Client: The surface my antibody Fv covers is mostly loops, bordered by a short stretch of strands. It belongs to a bacterial desulfoferrodoxin ferrous iron-binding domain-containing protein.

The target is: MVEVIASCDTCEDTDLICCGEPMVLLEAKTADQGKEKHVPVVEKQDGGYLVKVGDVPHPMIEKHWITFIELRTKDAVYRKYLHPDQEPQAFFATEEEIVEVVSYCNIHGLWVA

The starting design is: VH: QVQLKESGPGLVAPSQSLSITCTVSGFSLSEYAVNWVRQPPGKGLEWLGMIGEYGIADYNSALKSRLSISKDNSKSQVFLKMNSLHTDDTARYYCARGSRSYPSYWGQGTTLTVSS VL: DIQMTQSPASLSASVGETVTITCRASGNVHLHLAWYQQKQGKSPQLLVYYADYLADGVPSRFSGSGSGTQYSLKINSLQPEDFGSYYCQHLYKPPRTFGGGTKLEIK

Predicted starting complex, target first:
């Protein structure tokens, strides 16, 4: 998985290439369908936000887990990496207004709210 | 390697308070939840409560008024406190590391006897 | 609160037989269901997690199944070392209650 942090203002659209093939841009999903819940849910807490994945907890097992949760604000990106056997949640100690929250499942891809 | 070990008073009189310590190693309490479970002699397992990585505790509804779970991340210790003990609180008390993937690491347990 | 009803409370079977233990939850636990084996005098040991995944080192004769409110543990071809007590537990939302247990005796 590759994240593009910044790009050239004057460049045309460019493909990232892996092993002679163009990489596919992951599009974040916004609505849960299927067995597991992936859309992140935000709870306001004292001193920050608790972001849970999802409104029914996602499994956190060796071959199927939420690998990270992000909280994005106007001026910052906060990312918490998770491991199997941890709760599918992250606390972000910030008072900034949330722009979006992101979760990534190693099996089911990228999700945003 | 992940290890949990319970230590407690062994014998306590009725109406007094219990304090049991779970000392952990091989993982950080800031990353994993810890559960408390008890088992009366010859009986089944009873979930007592848990404390999450961010310090939020949840309790067995029937025992909630008598239970307190806290932790000290820097000492790698989780504390179970129970007030107003009865003889039927006699049990083996376990701590276990758990998440949504279920506890796979259990302490050996410590026995509490509530008797005069 | 979600309650777990485990059956049977006790079970007697011979080596080589296949047995099934069941748990019913009073509400949906969304596959957050574990099975434990407990030998007398020992701590519980995880057998199955997330309804049907085997824990490391658990023999393949053990299997979990189910969804929603109905879950089962199946033990194929019973061995002498399989006697003991078995418990289910849900881990959906607190309180994370256990079933009442099943004592498996082998002739």
């Amino acid at each position: 998985m590759v994240e593009v942090i910044a790009s050239c203002d004057t460049c045309e659209d460019t493909d990232l290439i892996c092993c002679g093939e163009p990489m596919v841009l992951l599009e974040a999903k916004t609505a849960d369908q299927g067995k597991e819940k992936h859309v992140p849910v935000v709870e306001k807490q004292d001193g920050g936000y608790l972001v849970k994945v999802g409104d029914v907890p996602h499994p956190m097992i060796e071959k199927h887990w939420i690998t990270f949760i992000e909280l994005r604000t106007k001026d910052a990106v906060y990312r918490k990496y998770l491991h199997p056997d941890q709760e599918p949640q992250a606390f972000f100690a910030t008072e900034e207004e949330i722009v979006e929250v992101v979760s990534y499942c190693n099996i089911h891809g990228l999700w945003v709210a | 390697q992940v290890q949990l070990k319970e230590s407690g008073p062994g014998l306590v009189a009725p109406s007094q308070s219990l304090s049991i310590t779970c000392t952990v190693s091989g993982f950080s309490l800031s990353e994993y939840a810890v559960n408390w479970v008890r088992q009366p002699p010859g009986k089944g397992l009873e979930w007592l409560g848990m404390i999450g990585e961010y310090g939020i505790a949840d309790y067995n509804s029937a025992l909630k008024s008598r239970l307190s779970i806290s932790k000290d991340n820097s000492k790698s210790q989780v504390f179970l406190k129970m007030n107003s003990l009865h003889t039927d609180d006699t049990a083996r008390y376990y701590c276990a590391r758990g998440s949504r993937s279920y506890p796979s690491y259990w302490g050996q347990g410590t026995t509490l006897t509530v008797s005069s | 609160d979600i309650q777990m009803t485990q059956s049977p409370a006790s079970l007697s079977a011979s080596v080589g037989e296949t047995v099934t233990i069941t748990c019913r939850a009073s509400g949906n636990v969304h596959l957050h269901l574990a099975w434990y084996q407990q030998k007398q005098g020992k701590s519980p040991q995880l057998l199955v997690y997330y309804a049907d995944y085997l824990a490391d080192g658990v023999p393949s004769r053990f299997s979990g199944s189910g969804s929603g409110t109905q879950y089962s543990l199946k033990i194929n071809s019973l061995q002498p070392e399989d006697f003991g007590s078995y418990y289910c537990q849900h881990l959906y939302k607190p309180p994370r209650t256990f079933g009442g247990g099943t004592k498996l005796e082998i002739k």

Consultant: All the structures and binding outcomes here are predictions from modeled complexes, not measurements. HC and LC mark the binder's heavy and light chains, numbered sequentially rather than by an antibody scheme.

Client: Round 1 makes HC Y32->S and LC Y50->R. True or false: this favors binding relative to the start.

Consultant: False; it is predicted to disfavor binding. HC Y32 rests against target D85 and Q86, and LC Y50 against target P59. Removing both rings plausibly costs packing, but the variant cannot be placed reliably, so its contacts are unknown. The start remains our working design.

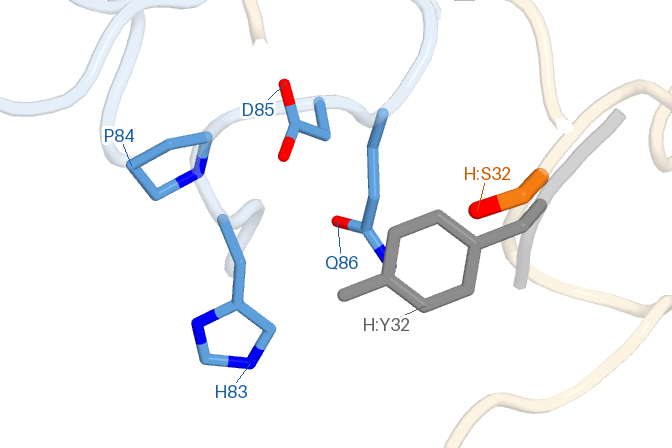
HC Y32->S is overlaid on the earlier pose near target D85 and Q86, with the old side chain gray, the new one orange and target residues blue. Throughout, dashed lines are the polar contacts of just the one model drawn; the text follows the consensus of the predictions, so the two can differ.

Client: With HC Y32->P and HC Y102->F in round 2, would the binder hold on more firmly?

Consultant: No, less firmly, by prediction. HC Y102 only grazes target D85, whereas HC Y32 lies against target D85 and Q86. Proline removes that aromatic surface and constrains the backbone, though without a dependable pose this explanation is tentative.

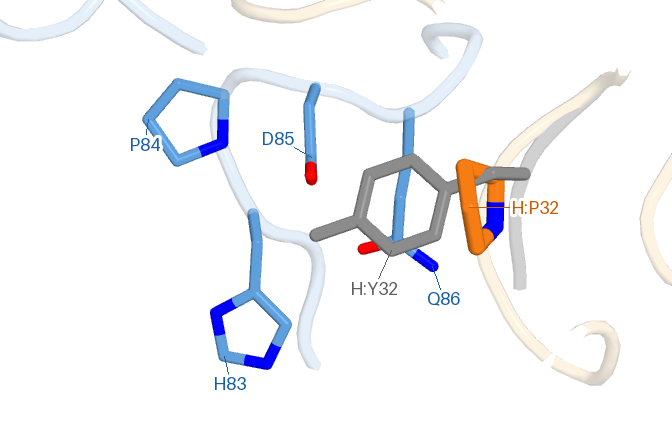
HC Y32->P is shown with target H83, P84, D85 and Q86.

Client: Does the round 3 variant, HC Y32->S, HC S101->N and LC Y50->T, lose affinity?

Consultant: Yes, predicted affinity is lost. The same tyrosines go as in round 1, along with a serine that hydrogen-bonds to the target M60 backbone and touches target D85. Asparagine may fit that spot poorly, but no trustworthy arrangement emerges to show it.

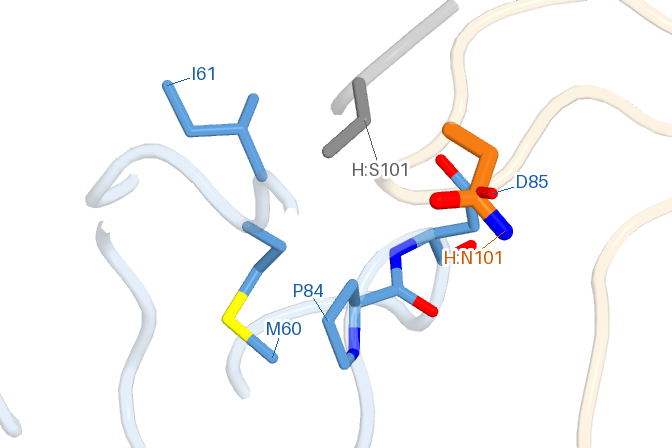
HC S101->N is overlaid on the earlier pose beside target M60, I61, P84 and D85.

Client: Round 4 makes LC L31->E and LC Y49->I. True or false: these favor binding.

Consultant: True, and the predicted gain is large. LC residue 31 still lies against target K35, and LC residue 49 against target I61, while HC R100 gains contact with target M60. Glutamate may complement the lysine's charge, although no salt bridge appears, and isoleucine may suit its nonpolar neighbor. Such similar contacts do not explain the size of the gain. Both mutations enter the working design.

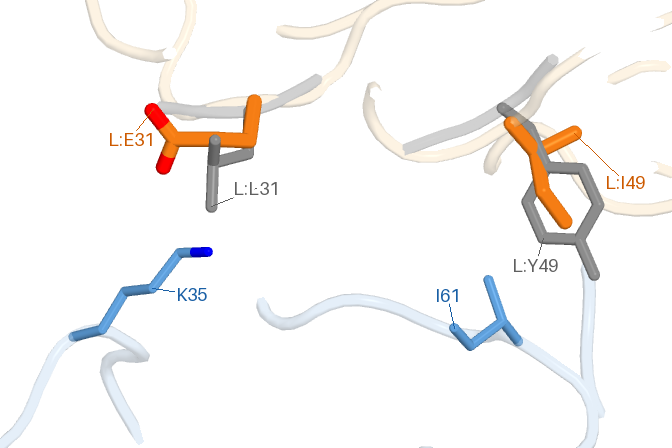
LC Y49->I and LC L31->E are shown with target K35 and I61.

Client: Would HC R100->N, LC E31->D and LC Y92->V give a firmer hold in round 5?

Consultant: No, the modeled hold is weaker. HC R100 touches target P57 and M60 and forms a salt bridge with target E87. Asparagine sits against target M60 and I61 but cannot pair charges. LC V92 scarcely reaches target P57, where the tyrosine rested, and HC Y102 loses contacts with target E62 and D85. LC D31 gains a salt bridge to target K35, apparently too little compensation.

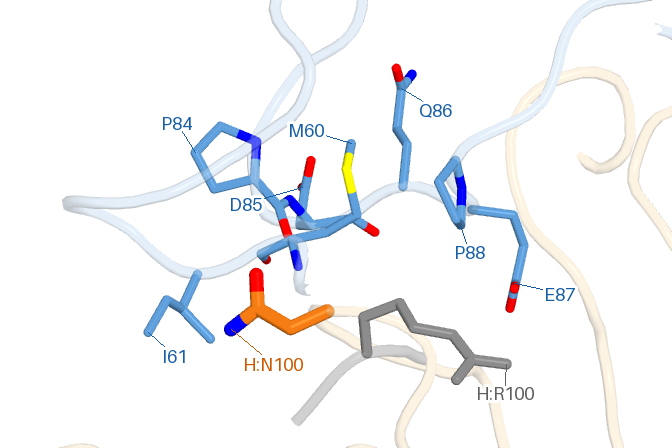
HC R100->N is shown with target residues including M60, I61, D85 and E87.

Client: Does round 6, with HC Y54->D and LC Y53->F, cost affinity?

Consultant: Yes, the computed loss is large. HC Y54 lies across target L50, A90 and F91 and hydrogen-bonds to the target F91 backbone. Aspartate, short and charged, makes no lasting contact with this nonpolar patch. The neighboring bond from HC E53 to target Q89 also goes, as do some HC Y102 contacts. LC F53 keeps target I61 and adds target K63, so the HC mutation is the likelier cause.

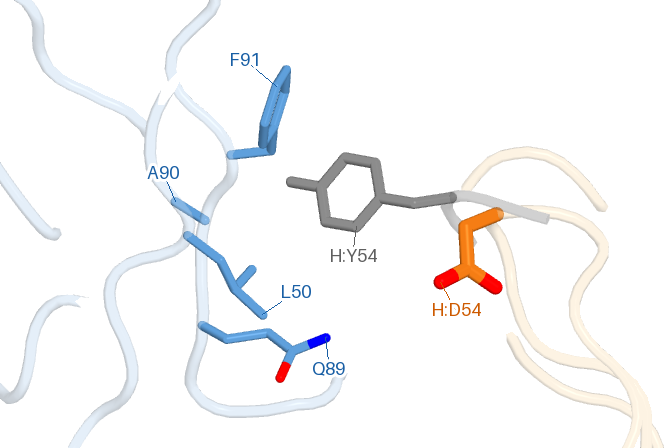
HC Y54->D is shown with target L50, Q89, A90 and F91.

Client: Round 7 makes HC Y102->L and LC Y92->P. True or false: binding improves over the working design.

Consultant: False; binding is predicted to be much weaker. In the working design, HC Y102 hydrogen-bonds to target E62 and touches target P84 and D85, while LC Y92 leans on target P57. Leucine has no hydroxyl, and proline could reshape its loop. The variant's placement is too uncertain to tell which matters.

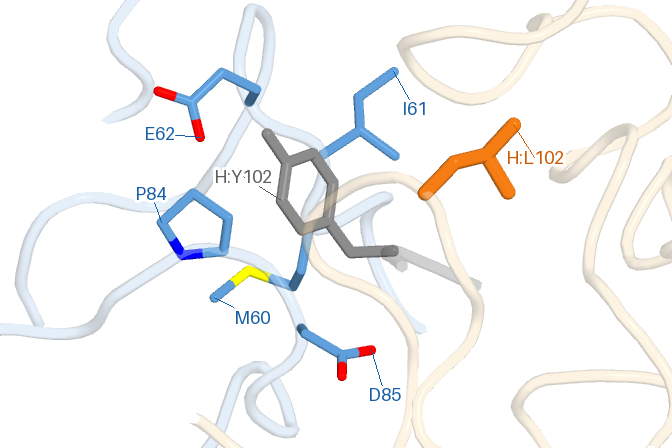
HC Y102->L is overlaid on the earlier pose near target E62, P84 and D85.

Client: Given HC Y32->F, HC Y54->L and HC S101->H in round 8, would the binder grip more tightly?

Consultant: No, far less tightly, according to the prediction. No reliable pose results, so I can reason only from the old contacts. Leucine cannot reproduce a tyrosine's side-chain hydrogen bond to the target F91 backbone. Histidine may crowd the spot where serine just brushes target D85. Phenylalanine at least preserves the ring that met target D85 and Q86.

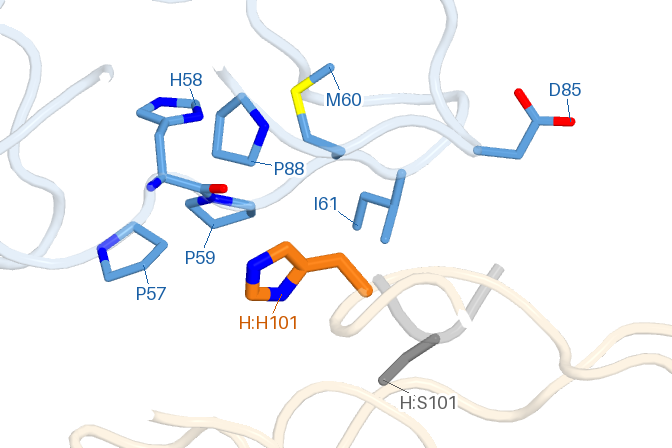
HC S101->H is shown with target residues including P59, M60, I61 and D85.

Client: Does the LC H30->W and LC H32->L variant of round 9 lose affinity?

Consultant: Yes, it is expected to. Tryptophan keeps target V56 and adds target K37. Leucine still touches target P57 but lacks the histidine's hydrogen bond to that backbone. Although LC Y50 gains contacts with target M60 and I61, HC R100 loses its packing against target P57 and M60 and its salt bridge to target E87. The cost may therefore extend into the other chain.

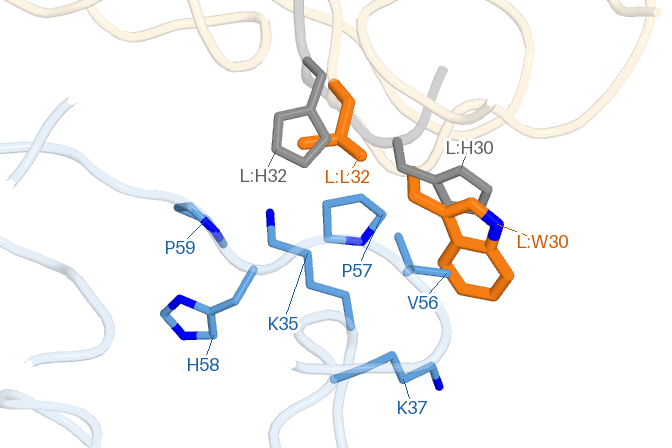
LC H32->L and LC H30->W are shown near target K37, V56 and P57.

Client: Round 10 makes LC E31->G, LC I49->L and LC Y50->I. True or false: this favors binding.

Consultant: False; the prediction strongly disfavors it. The old residues meet target K35, I61 and P59, respectively. Glycine removes a side chain, leucine changes the branching, and isoleucine replaces a flat ring suited to lying against proline. Any could contribute, and the variant finds no convincing position on the target.

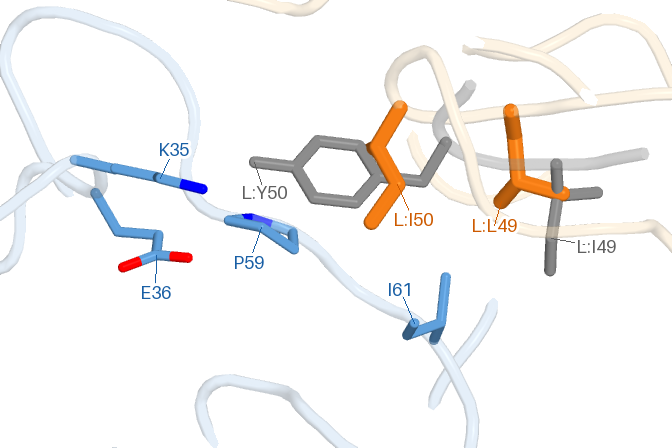
LC Y50->I and LC I49->L are shown with target K35, E36, P59 and I61.

Client: In round 11, would HC Y32->F, HC R100->K and LC R96->K hold the target more firmly?

Consultant: No, much less firmly in the model. Both arginines form salt bridges with target E87. HC K100 pairs with target E62 instead, LC K96 hardly reaches target E87, and HC Y102 loses contacts too. HC F32 retains the packing against target D85 and Q86. I infer that positive charge alone is insufficient, and that arginine's reach and broad hydrogen-bonding tip matter.

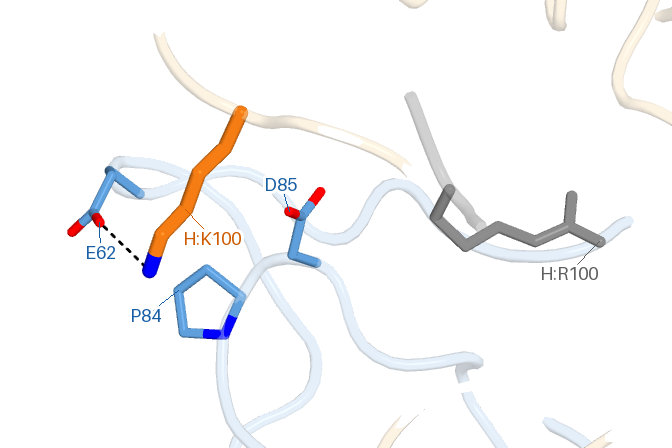
HC R100->K is shown with target E62, P84 and D85, with the old binder overlaid on the new pose.

Client: Does round 12, HC Y102->D with LC E31->L, lose affinity?

Consultant: No, it gains predicted affinity and becomes the working design. Aspartate gives up the tyrosine's contacts and only skims target E62. However, HC S101 now bonds to the target E62 backbone and settles against target P84 and D85, while HC R100 leaves target P57. The loop may be resettling, though simply shrinking the side chain is no sure explanation, given the leucine in round 7. LC L31 is restored and still touches target K35, which hints that LC I49 mattered more in round 4.

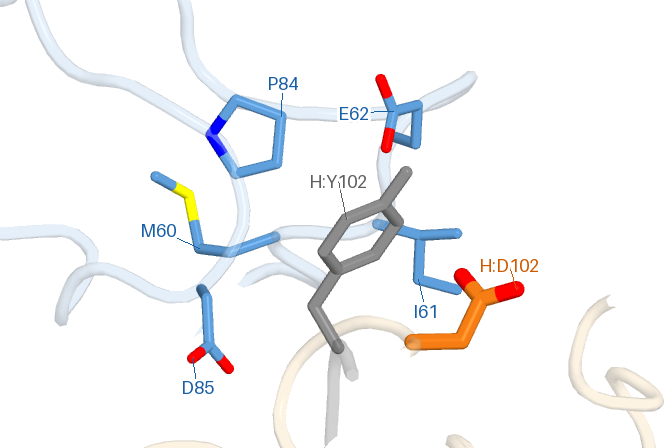
HC Y102->D is shown with target M60, I61, E62, P84 and D85.

Client: Round 13 makes LC V29->I and LC A55->G. True or false: these favor binding.

Consultant: False; predicted binding is about the same. Neither position has a persistent contact with the target before or after, which fits the result. The working design stays as it is.

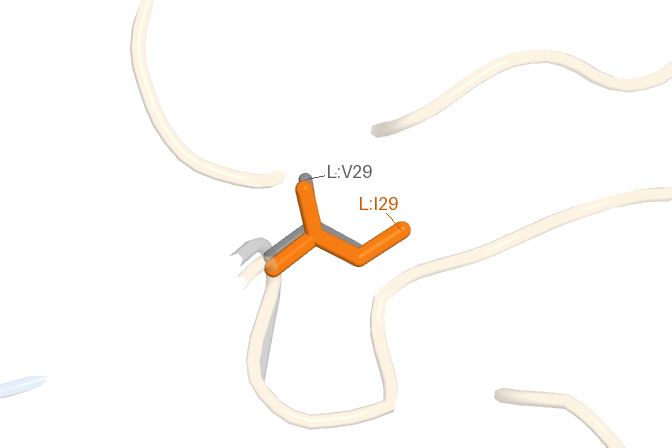
LC V29->I is shown with no target residue close enough to draw.

Client: Would round 14, HC Y32->R and LC Y92->S, tighten the hold?

Consultant: No, the hold is predicted to be far looser. One tyrosine covers target D85 and Q86, the other target V56 and P57. Arginine might seem a match for target D85, but HC R97 is already that residue's partner in the starting design. Losing both rings may be the problem, though no credible pose is available to check.

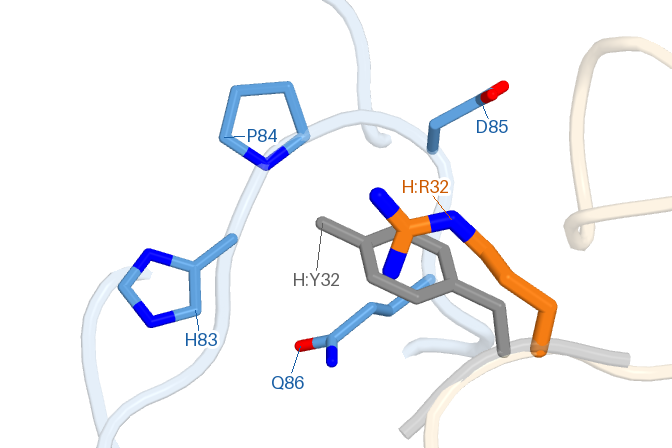
HC Y32->R is shown with target H83, P84, D85 and Q86.

Client: Does the round 15 variant, HC P103->R, HC S104->A and LC A55->G, lose affinity?

Consultant: No, computed affinity rises, and all three join the working design. HC R103 reaches target E62, whereas proline had no stable contact. The charges are complementary, although no salt bridge appears. The other mutated positions stay off the target. HC R100 regains target P57 and forms a backbone-to-backbone bond with target M60, and HC D102 meets target I61, while HC S101 and LC Y50 give up some contacts. Replacing proline may let the loop adjust, but no mutation is isolated here.

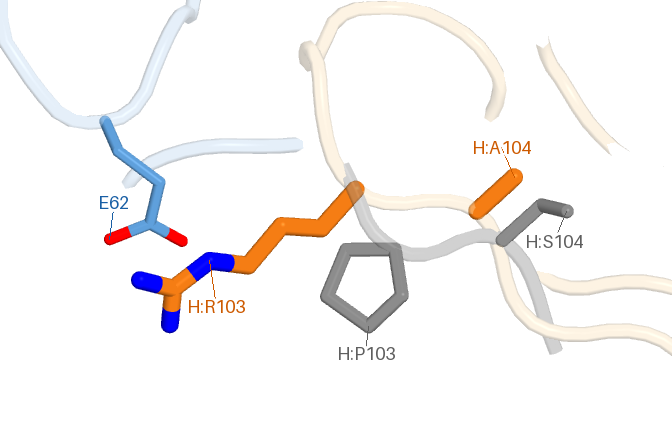
HC P103->R and HC S104->A are shown with target E62.

Client: Round 16 makes HC Y32->D, HC S101->R and LC R96->L. True or false: this favors binding.

Consultant: False; it is expected to weaken binding greatly. Leucine cannot keep the salt bridge from LC R96 to target E87. Aspartate puts negative charge where the tyrosine met target D85, and arginine may be too bulky for the serine's place beside that same residue. These remain inferences, because the variant has no well-defined pose.

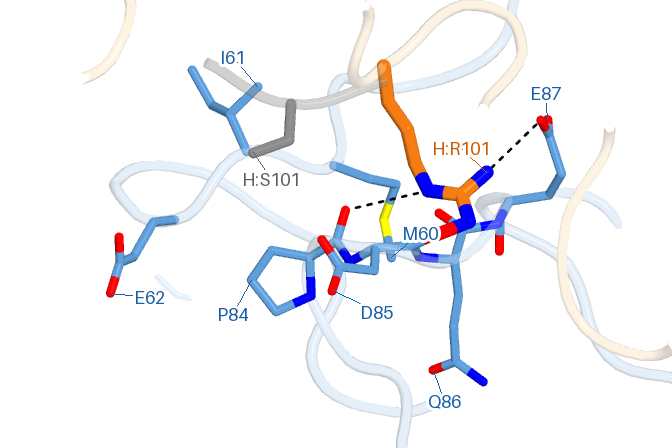
HC S101->R is shown with target residues including M60, E62, D85 and E87.

Client: Which design comes out best overall?

Consultant: The working design from round 15, which is predicted to bind far better than the start and has a confidently modeled interface. It carries HC Y102->D, HC P103->R, HC S104->A, LC Y49->I and LC A55->G.

Its sequence is: VH: QVQLKESGPGLVAPSQSLSITCTVSGFSLSEYAVNWVRQPPGKGLEWLGMIGEYGIADYNSALKSRLSISKDNSKSQVFLKMNSLHTDDTARYYCARGSRSDRAYWGQGTTLTVSS VL: DIQMTQSPASLSASVGETVTITCRASGNVHLHLAWYQQKQGKSPQLLVIYADYLGDGVPSRFSGSGSGTQYSLKINSLQPEDFGSYYCQHLYKPPRTFGGGTKLEIK

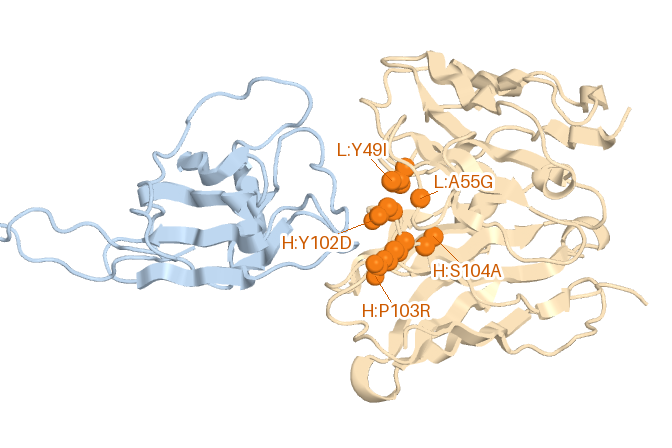
The whole final complex is shown with the target pale blue, the binder pale orange and side chains that differ from the start as orange spheres.

Client: So what does this target want from a binder?

Consultant: The predictions favor arginines facing its acidic loops: HC R100 and LC R96 at target E87, HC R97 at target D85, and HC R103 near target E62. Around them they favor aromatic side chains, with HC Y54 on target A90 and F91, HC Y32 on target D85 and Q86, LC Y50 on target P59, and LC Y92 and LC H32 on target P57. Isoleucine at LC 49 appears to suit target I61, and the best design has short polar residues at HC 101 and 102.

They argue against stripping those rings, enlarging HC S101, or replacing the arginines at target E87, even with lysine. Because every round combines mutations, the support is stronger for this overall pattern than for any single position.